The starting design is a 117-residue nanobody directed at a mostly helical surface of the flagellar protein FliS from Planctomycetota. Residues are numbered sequentially along each chain, without an antibody numbering scheme. All structures and binding effects here come from computation, not measurement.

Target sequence: MEPLKQYQRRKFDSGLTRIEILLKLYDRLIGDLEMCRDAQREKNDSLLVKHQLDTHKAMTAILSGLRPEENEIAFNIARLLHFIMQKIDQDDYEPAIKIANSIQSGFRQIADQAIEMEHNGEIEPLPMTDSYESVG

Starting design: EVQLVESGGGLVQTGGSLRLSCTASGSISSIKFVGWYRQVPGTQYELVAGISKKGSAGYEDSVKGRFTISRDNAKNTLYLQMNSLKPEDTGMYYCAGLIFFEVPTSWGQGTQVTVSS

The predicted pose of the binder on its target:
Amino acid sequence: MEPLKQYQRRKFDSGLTRIEILLKLYDRLIGDLEMCRDAQREKNDSLLVKHQLDTHKAMTAILSGLRPEENEIAFNIARLLHFIMQKIDQDDYEPAIKIANSIQSGFRQIADQAIEMEHNGEIEPLPMTDSYESVG
Amino acid sequence: EVQLVESGGGLVQTGGSLRLSCTASGSISSIKFVGWYRQVPGTQYELVAGISKKGSAGYEDSVKGRFTISRDNAKNTLYLQMNSLKPEDTGMYYCAGLIFFEVPTSWGQGTQVTVSS
């Protein structure tokens, strides 16, 4: 059982659609990356570590919900997230922020349609149980 | 590449203290960022504290001021000093590296912390 998938489910309101949860996760990731950048510029090491912790949680929550094998869009998003991860590991937050904003913008463009599709039962909502597959 | 093993848990009264240890199989100084997670069985894991290679620490708000994470590179050991313990701190505690691509795919056995009211 993946600890971070469980964390993701507990941090967000279970009444939200999948796309709404994703948009909130990207809001959190982008904000945390901006705080990392700002703390780094101010040379506030303790605050930087706090925001790196939050960034790690947000990124892993996003990765836990992604199924790159399901379609080409999910695969391309995984590739972009991989690039973001490399930039985070290098403490290079500006490119990470730019790419995260790009991904979120794409989701925003389709958000109304995706919300309607989930409400109509065309998209399965996120499960309320701990039935996640092991990522092994 | 580096395996981490937890120890130091136990039963303690509310307001008490425990010191958890996390011992690495290789050099802990090579790990950019290491953290402590906790879980009550059947619930989600919560990342509560992390420490950088430089020794700078960060904490979740629920434990800030009560928990202190530190590292001893000479002993390849990470510590979590837990003071003013509360029943809600009860759980299984795990340590892990926080480098992406190396998010744990399997946890160690962990160390149980039980805080009695």

From the binder's CDR3, L98 rests on target H56, F100 on H56, M59, M85 and I88, and F101 on H82 and M85. In CDR1, F33 lies against target V49, Q52 and L53, while K32 forms a salt bridge with target D91 and a hydrogen bond to the backbone of D89. S56 in CDR2 meets target D45. In the framework, L47 contacts target L53, and E60 pairs with target K57 but sits near the like-charged D54.

## Design 1: position 99

Changing I to K at position 99 in CDR3 has no predicted effect on binding. The isoleucine only grazes target D89. Lysine could in principle pair with that carboxylate, but it makes no stable target contact, although binder K32 now leans on D89. The starting design is retained.

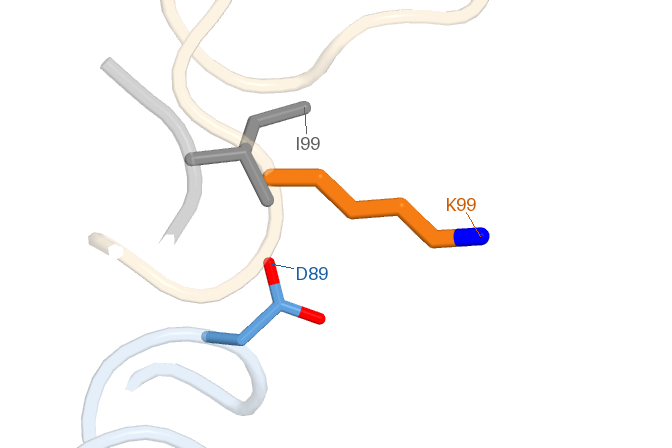
I to K at position 99 near target D89, with the old side chain gray, the new one orange and target residues blue. Only one of the repeated predictions is pictured each time, with dashes for its possible hydrogen bonds; the text follows the consensus of the predictions, so the two can differ.

## Design 2: positions 50 and 98

Applied together, G to K at position 50 and L to Y at position 98 disfavor binding in the model. Binder G50 in CDR2 lies just within reach of target V49 and L53, and L98 rests on target H56. The variant cannot be placed reliably. Both replacements are larger, so crowding is plausible, but neither can be singled out, and both are dropped.

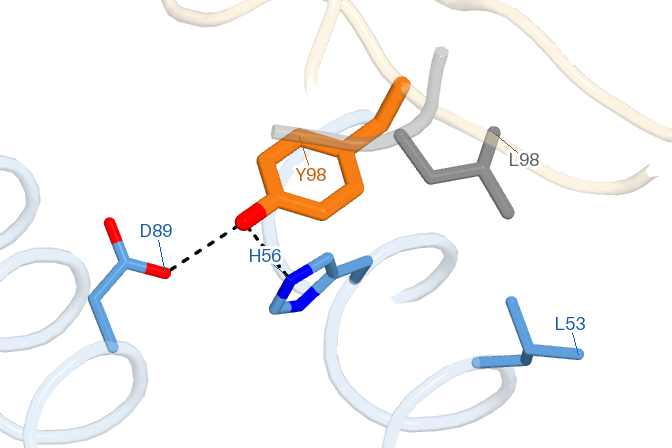
L to Y at position 98, with target L53, H56 and D89.

## Design 3: position 98

With L to V at position 98, the binder is predicted to bind about as before. Valine is still hydrophobic but shorter. The pose is uncertain, so it is unclear whether it keeps the leucine's contact with target H56. Leucine stays.

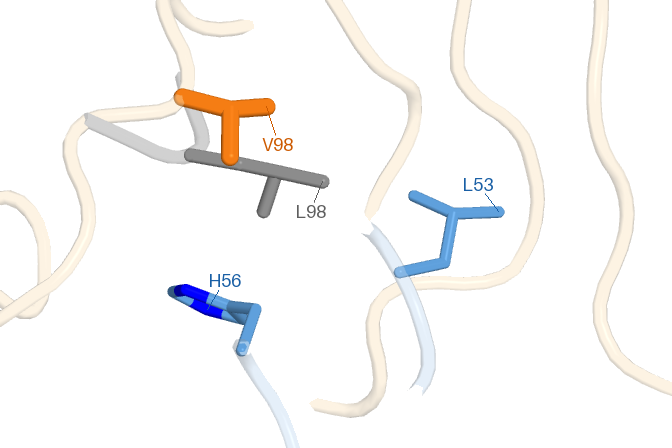
L to V at position 98, with target L53 and H56.

## Design 4: position 58

Under G to R at position 58 in CDR2, predicted affinity falls. The glycine lightly contacts target V49, K50 and L53, whereas the variant has no dependable pose. A long, positive side chain probably lacks room here and may also be repelled by target K50. The change is discarded.

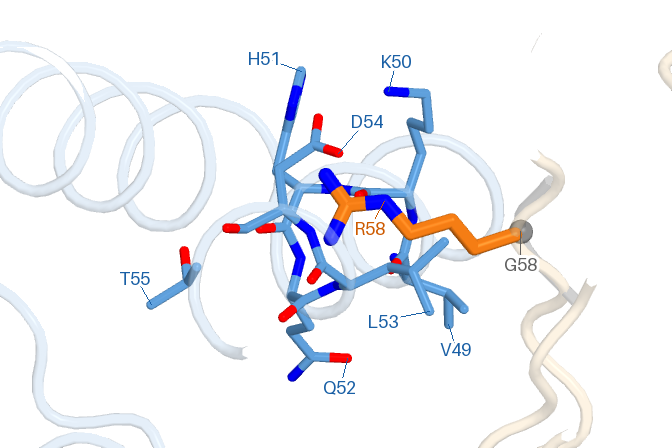
G to R at position 58, laid onto the earlier design's pose, with target residues V49 through T55.

## Design 5: position 52

The computed effect of S to N at position 52 in CDR2 is neutral. Serine only brushes target V49, while asparagine lies against it and the pose shifts. A polar amide may gain little from meeting a hydrophobic valine. The starting design remains the best so far.

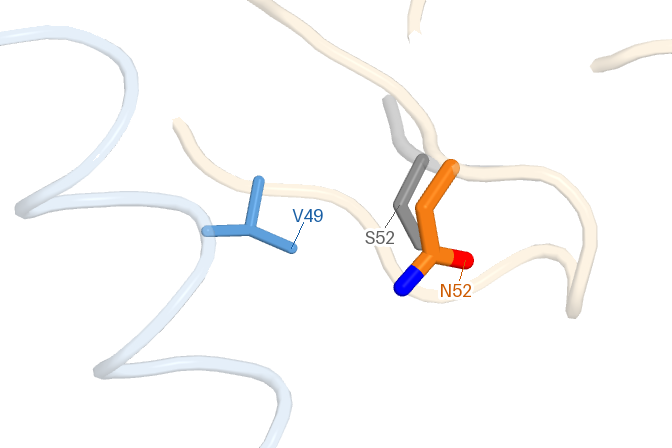
S to N at position 52, beside target V49.

## Design 6: position 100

Changing F to S at position 100 disfavors predicted binding. The phenylalanine spans target H56, M59, M85 and I88, and with serine the binder no longer docks convincingly. A small hydroxyl side chain presumably cannot cover this largely hydrophobic patch as the ring does. F100 is kept.

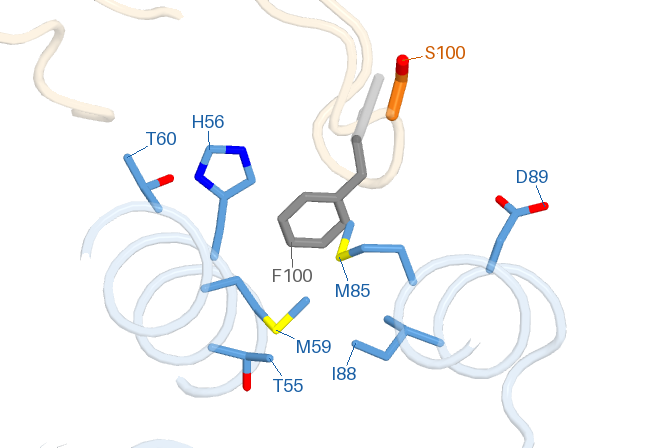
F to S at position 100, with target H56, M59, M85, I88 and their neighbors.

## Design 7: position 105

With T to S at position 105 in CDR3, the binder is predicted to bind far more readily. Neither residue holds a contact with the target, but the pose shifts. Binder S52 and S56 gain hydrogen bonds to target D45, while binder K32 loses its bond to the D89 backbone and F33 leaves target V49. The effect appears indirect, and these exchanges do not readily explain its size. This becomes the best design so far.

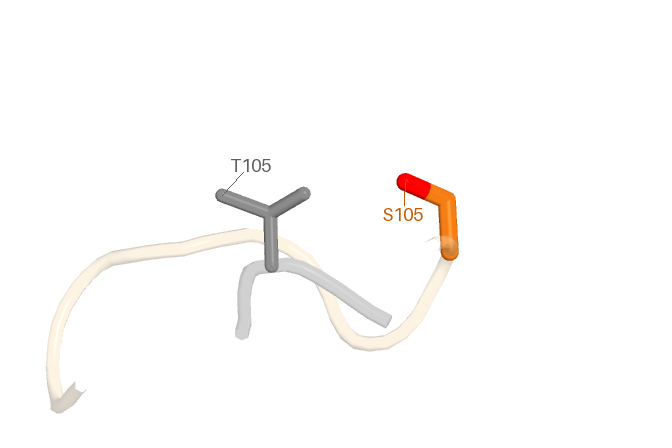
T to S at position 105, with the old binder laid onto the new pose and no target residue close enough to draw.

## Design 8: position 58

Under G to L at position 58, computed affinity drops sharply from the best design so far. The glycine still skims target V49 and L53. Leucine might suit those hydrophobic neighbors chemically, yet no reliable pose emerges. Since arginine also fares poorly, lack of space is the likelier cause than charge. Glycine stays.

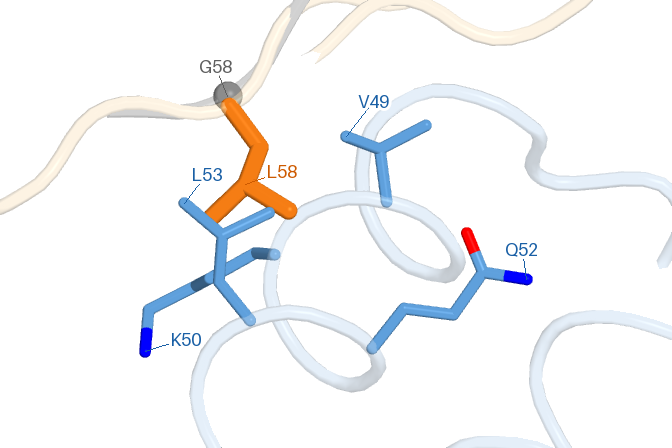
G to L at position 58, laid onto the earlier design's pose, with target V49, K50, Q52 and L53.

## Design 9: position 103

The predicted effect of V to L at position 103 in CDR3 is unfavorable. Neither side chain engages the target steadily. Binder K32 regains its hydrogen bond to the target D89 backbone, and F33 loses contact with target Q52. The contacts offer no clear explanation, and valine is retained.

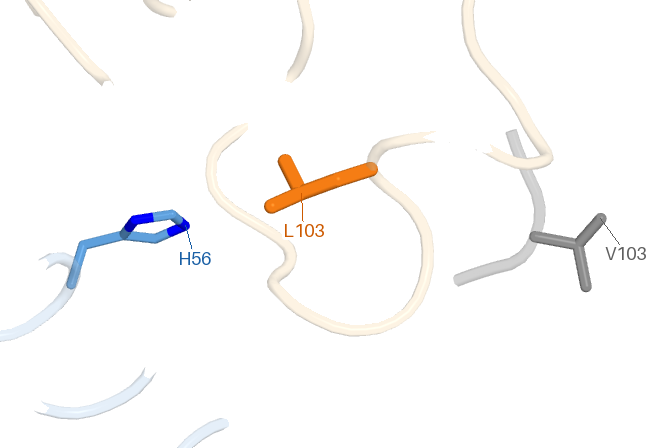
V to L at position 103 near target H56, with the old binder laid onto the new pose.

## Design 10: position 56

Applied to the best design so far, S to G at position 56 favors binding in the model. The serine hydrogen-bonds to target D45 and presses on D45 and S46, whereas glycine makes only glancing contact with these and V49. However, the backbone of binder A57 now hydrogen-bonds to target S46, and binder K32 recovers its bond to the D89 backbone, although F33 leaves target Q52. Removing the side chain may let CDR2 settle better against the helix. The change is carried forward.

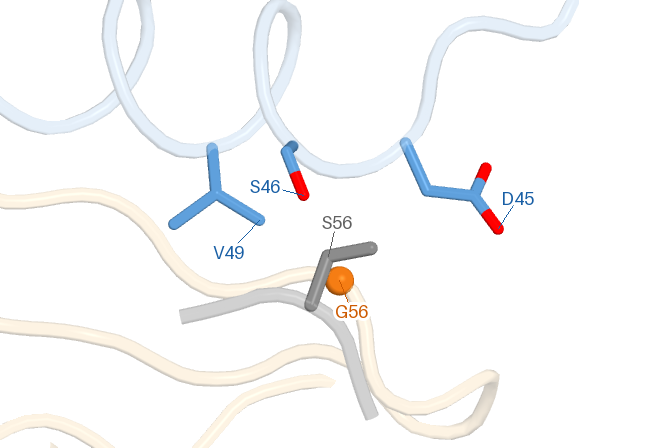
S to G at position 56, with target D45, S46 and V49.

## Design 11: positions 52 and 54

With S to L at position 52 and K to T at position 54, the binder is expected to bind less readily. L52 rests on target D45 and V49, which the serine only brushed, and T54 hydrogen-bonds to D45, where the lysine had lain against it. Binder Q44 gains contact with target T60, while F101 loses target L63. Replacing a positive residue and adding a hydrophobic one beside the acidic D45 may be costly, but the two effects cannot be separated. Neither change is kept.

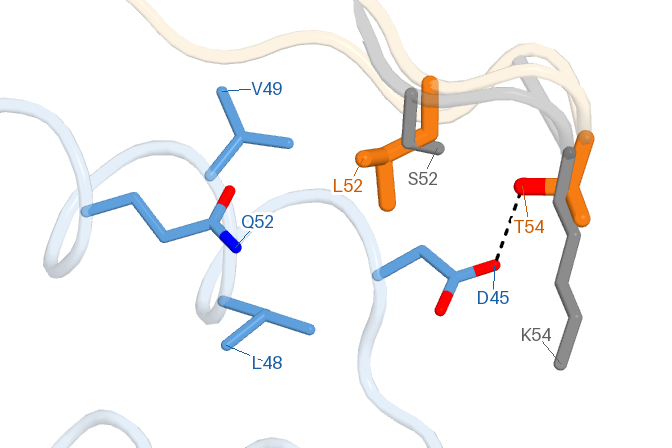
S to L at position 52 and K to T at position 54, with target D45, L48, V49 and Q52.

## Design 12: position 33

Under F to V at position 33, predicted affinity does not move. The ring contacts target L53, while valine only just reaches V49 and Q52. Binder K32 gains a hydrogen bond to the target I88 backbone and L98 gains contact with target Q52, which may compensate. F33 remains.

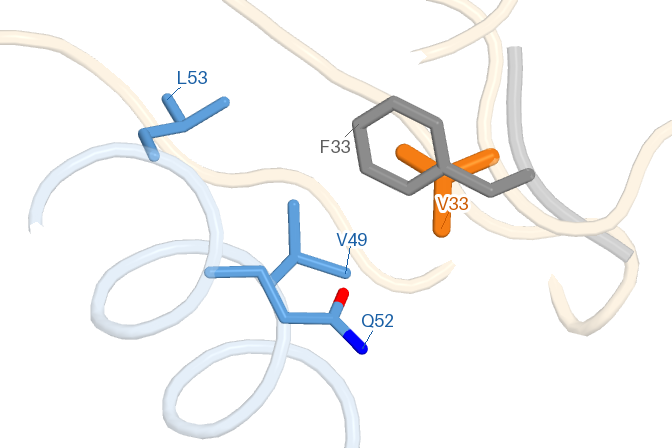
F to V at position 33, with target V49, Q52 and L53.

## Design 13: positions 57 and 99

The joint effect of A to T at position 57 and I to S at position 99 is computed to be favorable. T57 keeps the backbone hydrogen bond to target S46. S99 hydrogen-bonds to target D89, whereas the isoleucine only grazed target H56. Binder F33 gains target V49, and F101 gains H82 and Q86 while losing L63. Binder Y37 loses target H56. A short hydroxyl may suit D89 better than the long lysine tested earlier, but the gain belongs to the pair. Both changes enter the best design so far.

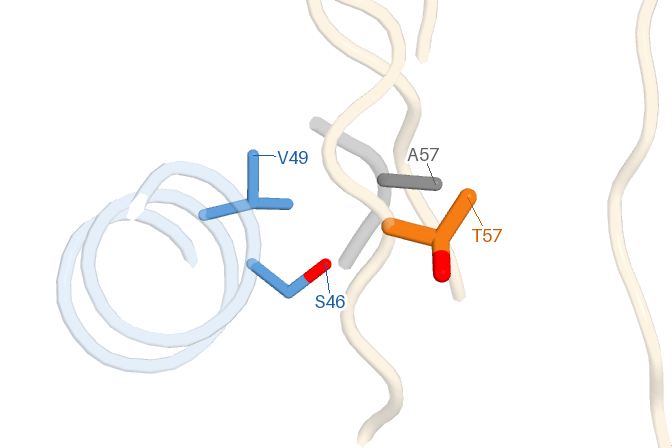
A to T at position 57, with target S46 and V49.

## Design 14: position 58

Applied in this new background, G to L at position 58 strongly disfavors predicted binding. The glycine now lies lightly against target S46, V49, K50 and L53, and the leucine variant again cannot be placed with confidence. This supports the inference that the helix leaves no room for bulk here. Glycine is retained.

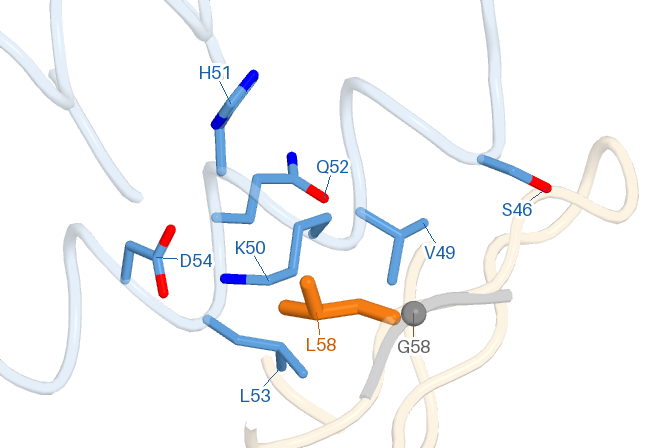
G to L at position 58, laid onto the earlier design's pose, with target S46 and V49 through D54.

## Design 15: positions 56 and 98

With G to L at position 56 and L to V at position 98, the binder is predicted to bind far less readily. G56 sits close to target D45, S46 and V49, and L98 rests on target Q52 and H56. The variant's pose is unresolved. V98 alone was neutral in the starting design, so suspicion falls on bulk at position 56, although it is not tested separately. Both changes are rejected.

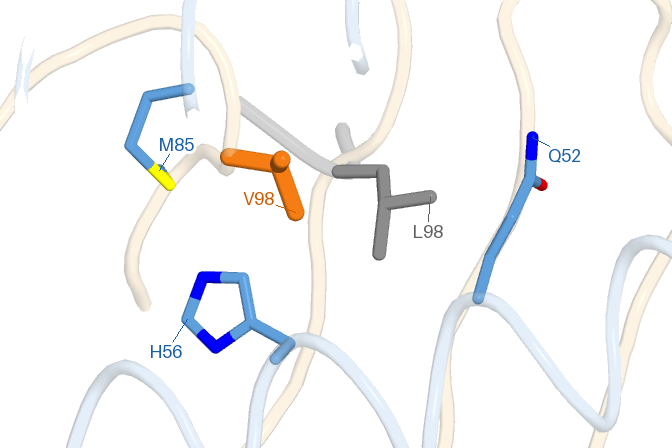
L to V at position 98, with target Q52, H56 and M85.

## The resulting binder

Design 13 is the best overall, carrying S to G at position 56, A to T at 57, I to S at 99 and T to S at 105. Its modelled interface is confident, and its predicted binding is far better than at the start.

Final sequence: EVQLVESGGGLVQTGGSLRLSCTASGSISSIKFVGWYRQVPGTQYELVAGISKKGGTGYEDSVKGRFTISRDNAKNTLYLQMNSLKPEDTGMYYCAGLSFFEVPSSWGQGTQVTVSS

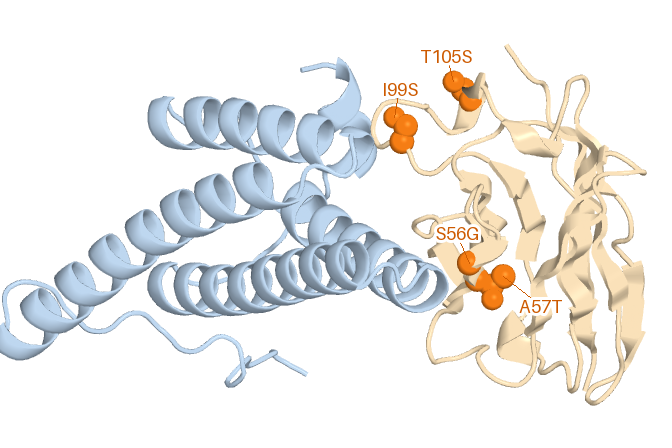
The final complex, with the target pale blue, the binder pale orange and side chains that differ from the start as orange spheres.

The predictions favor a large hydrophobic side chain at binder position 100, where phenylalanine covers target H56, M59, M85 and I88. Binder F101 extends that contact over target H82, M85, Q86 and D89, and L47 and L98 cover target Q52, L53 and H56 between them. Position 33 tolerates valine, as may position 98. Polar contacts surround this core: binder K32 pairs with target D91, binder E60 and D61 with target K57 and K50, and the binder T57 backbone with target S46. Serine at position 99, favored together with T57, adds a hydrogen bond to target D89.

Where CDR2 meets the target helix, the predictions favor glycine at binder positions 56 and 58. They also favor serine over threonine at 105 and valine over leucine at 103, for reasons the contacts leave open. They argue against bulk at 58 and probably 56, against replacing the ring at 100 with a small polar group, and against the paired changes tested at 50 and 98 and at 52 and 54.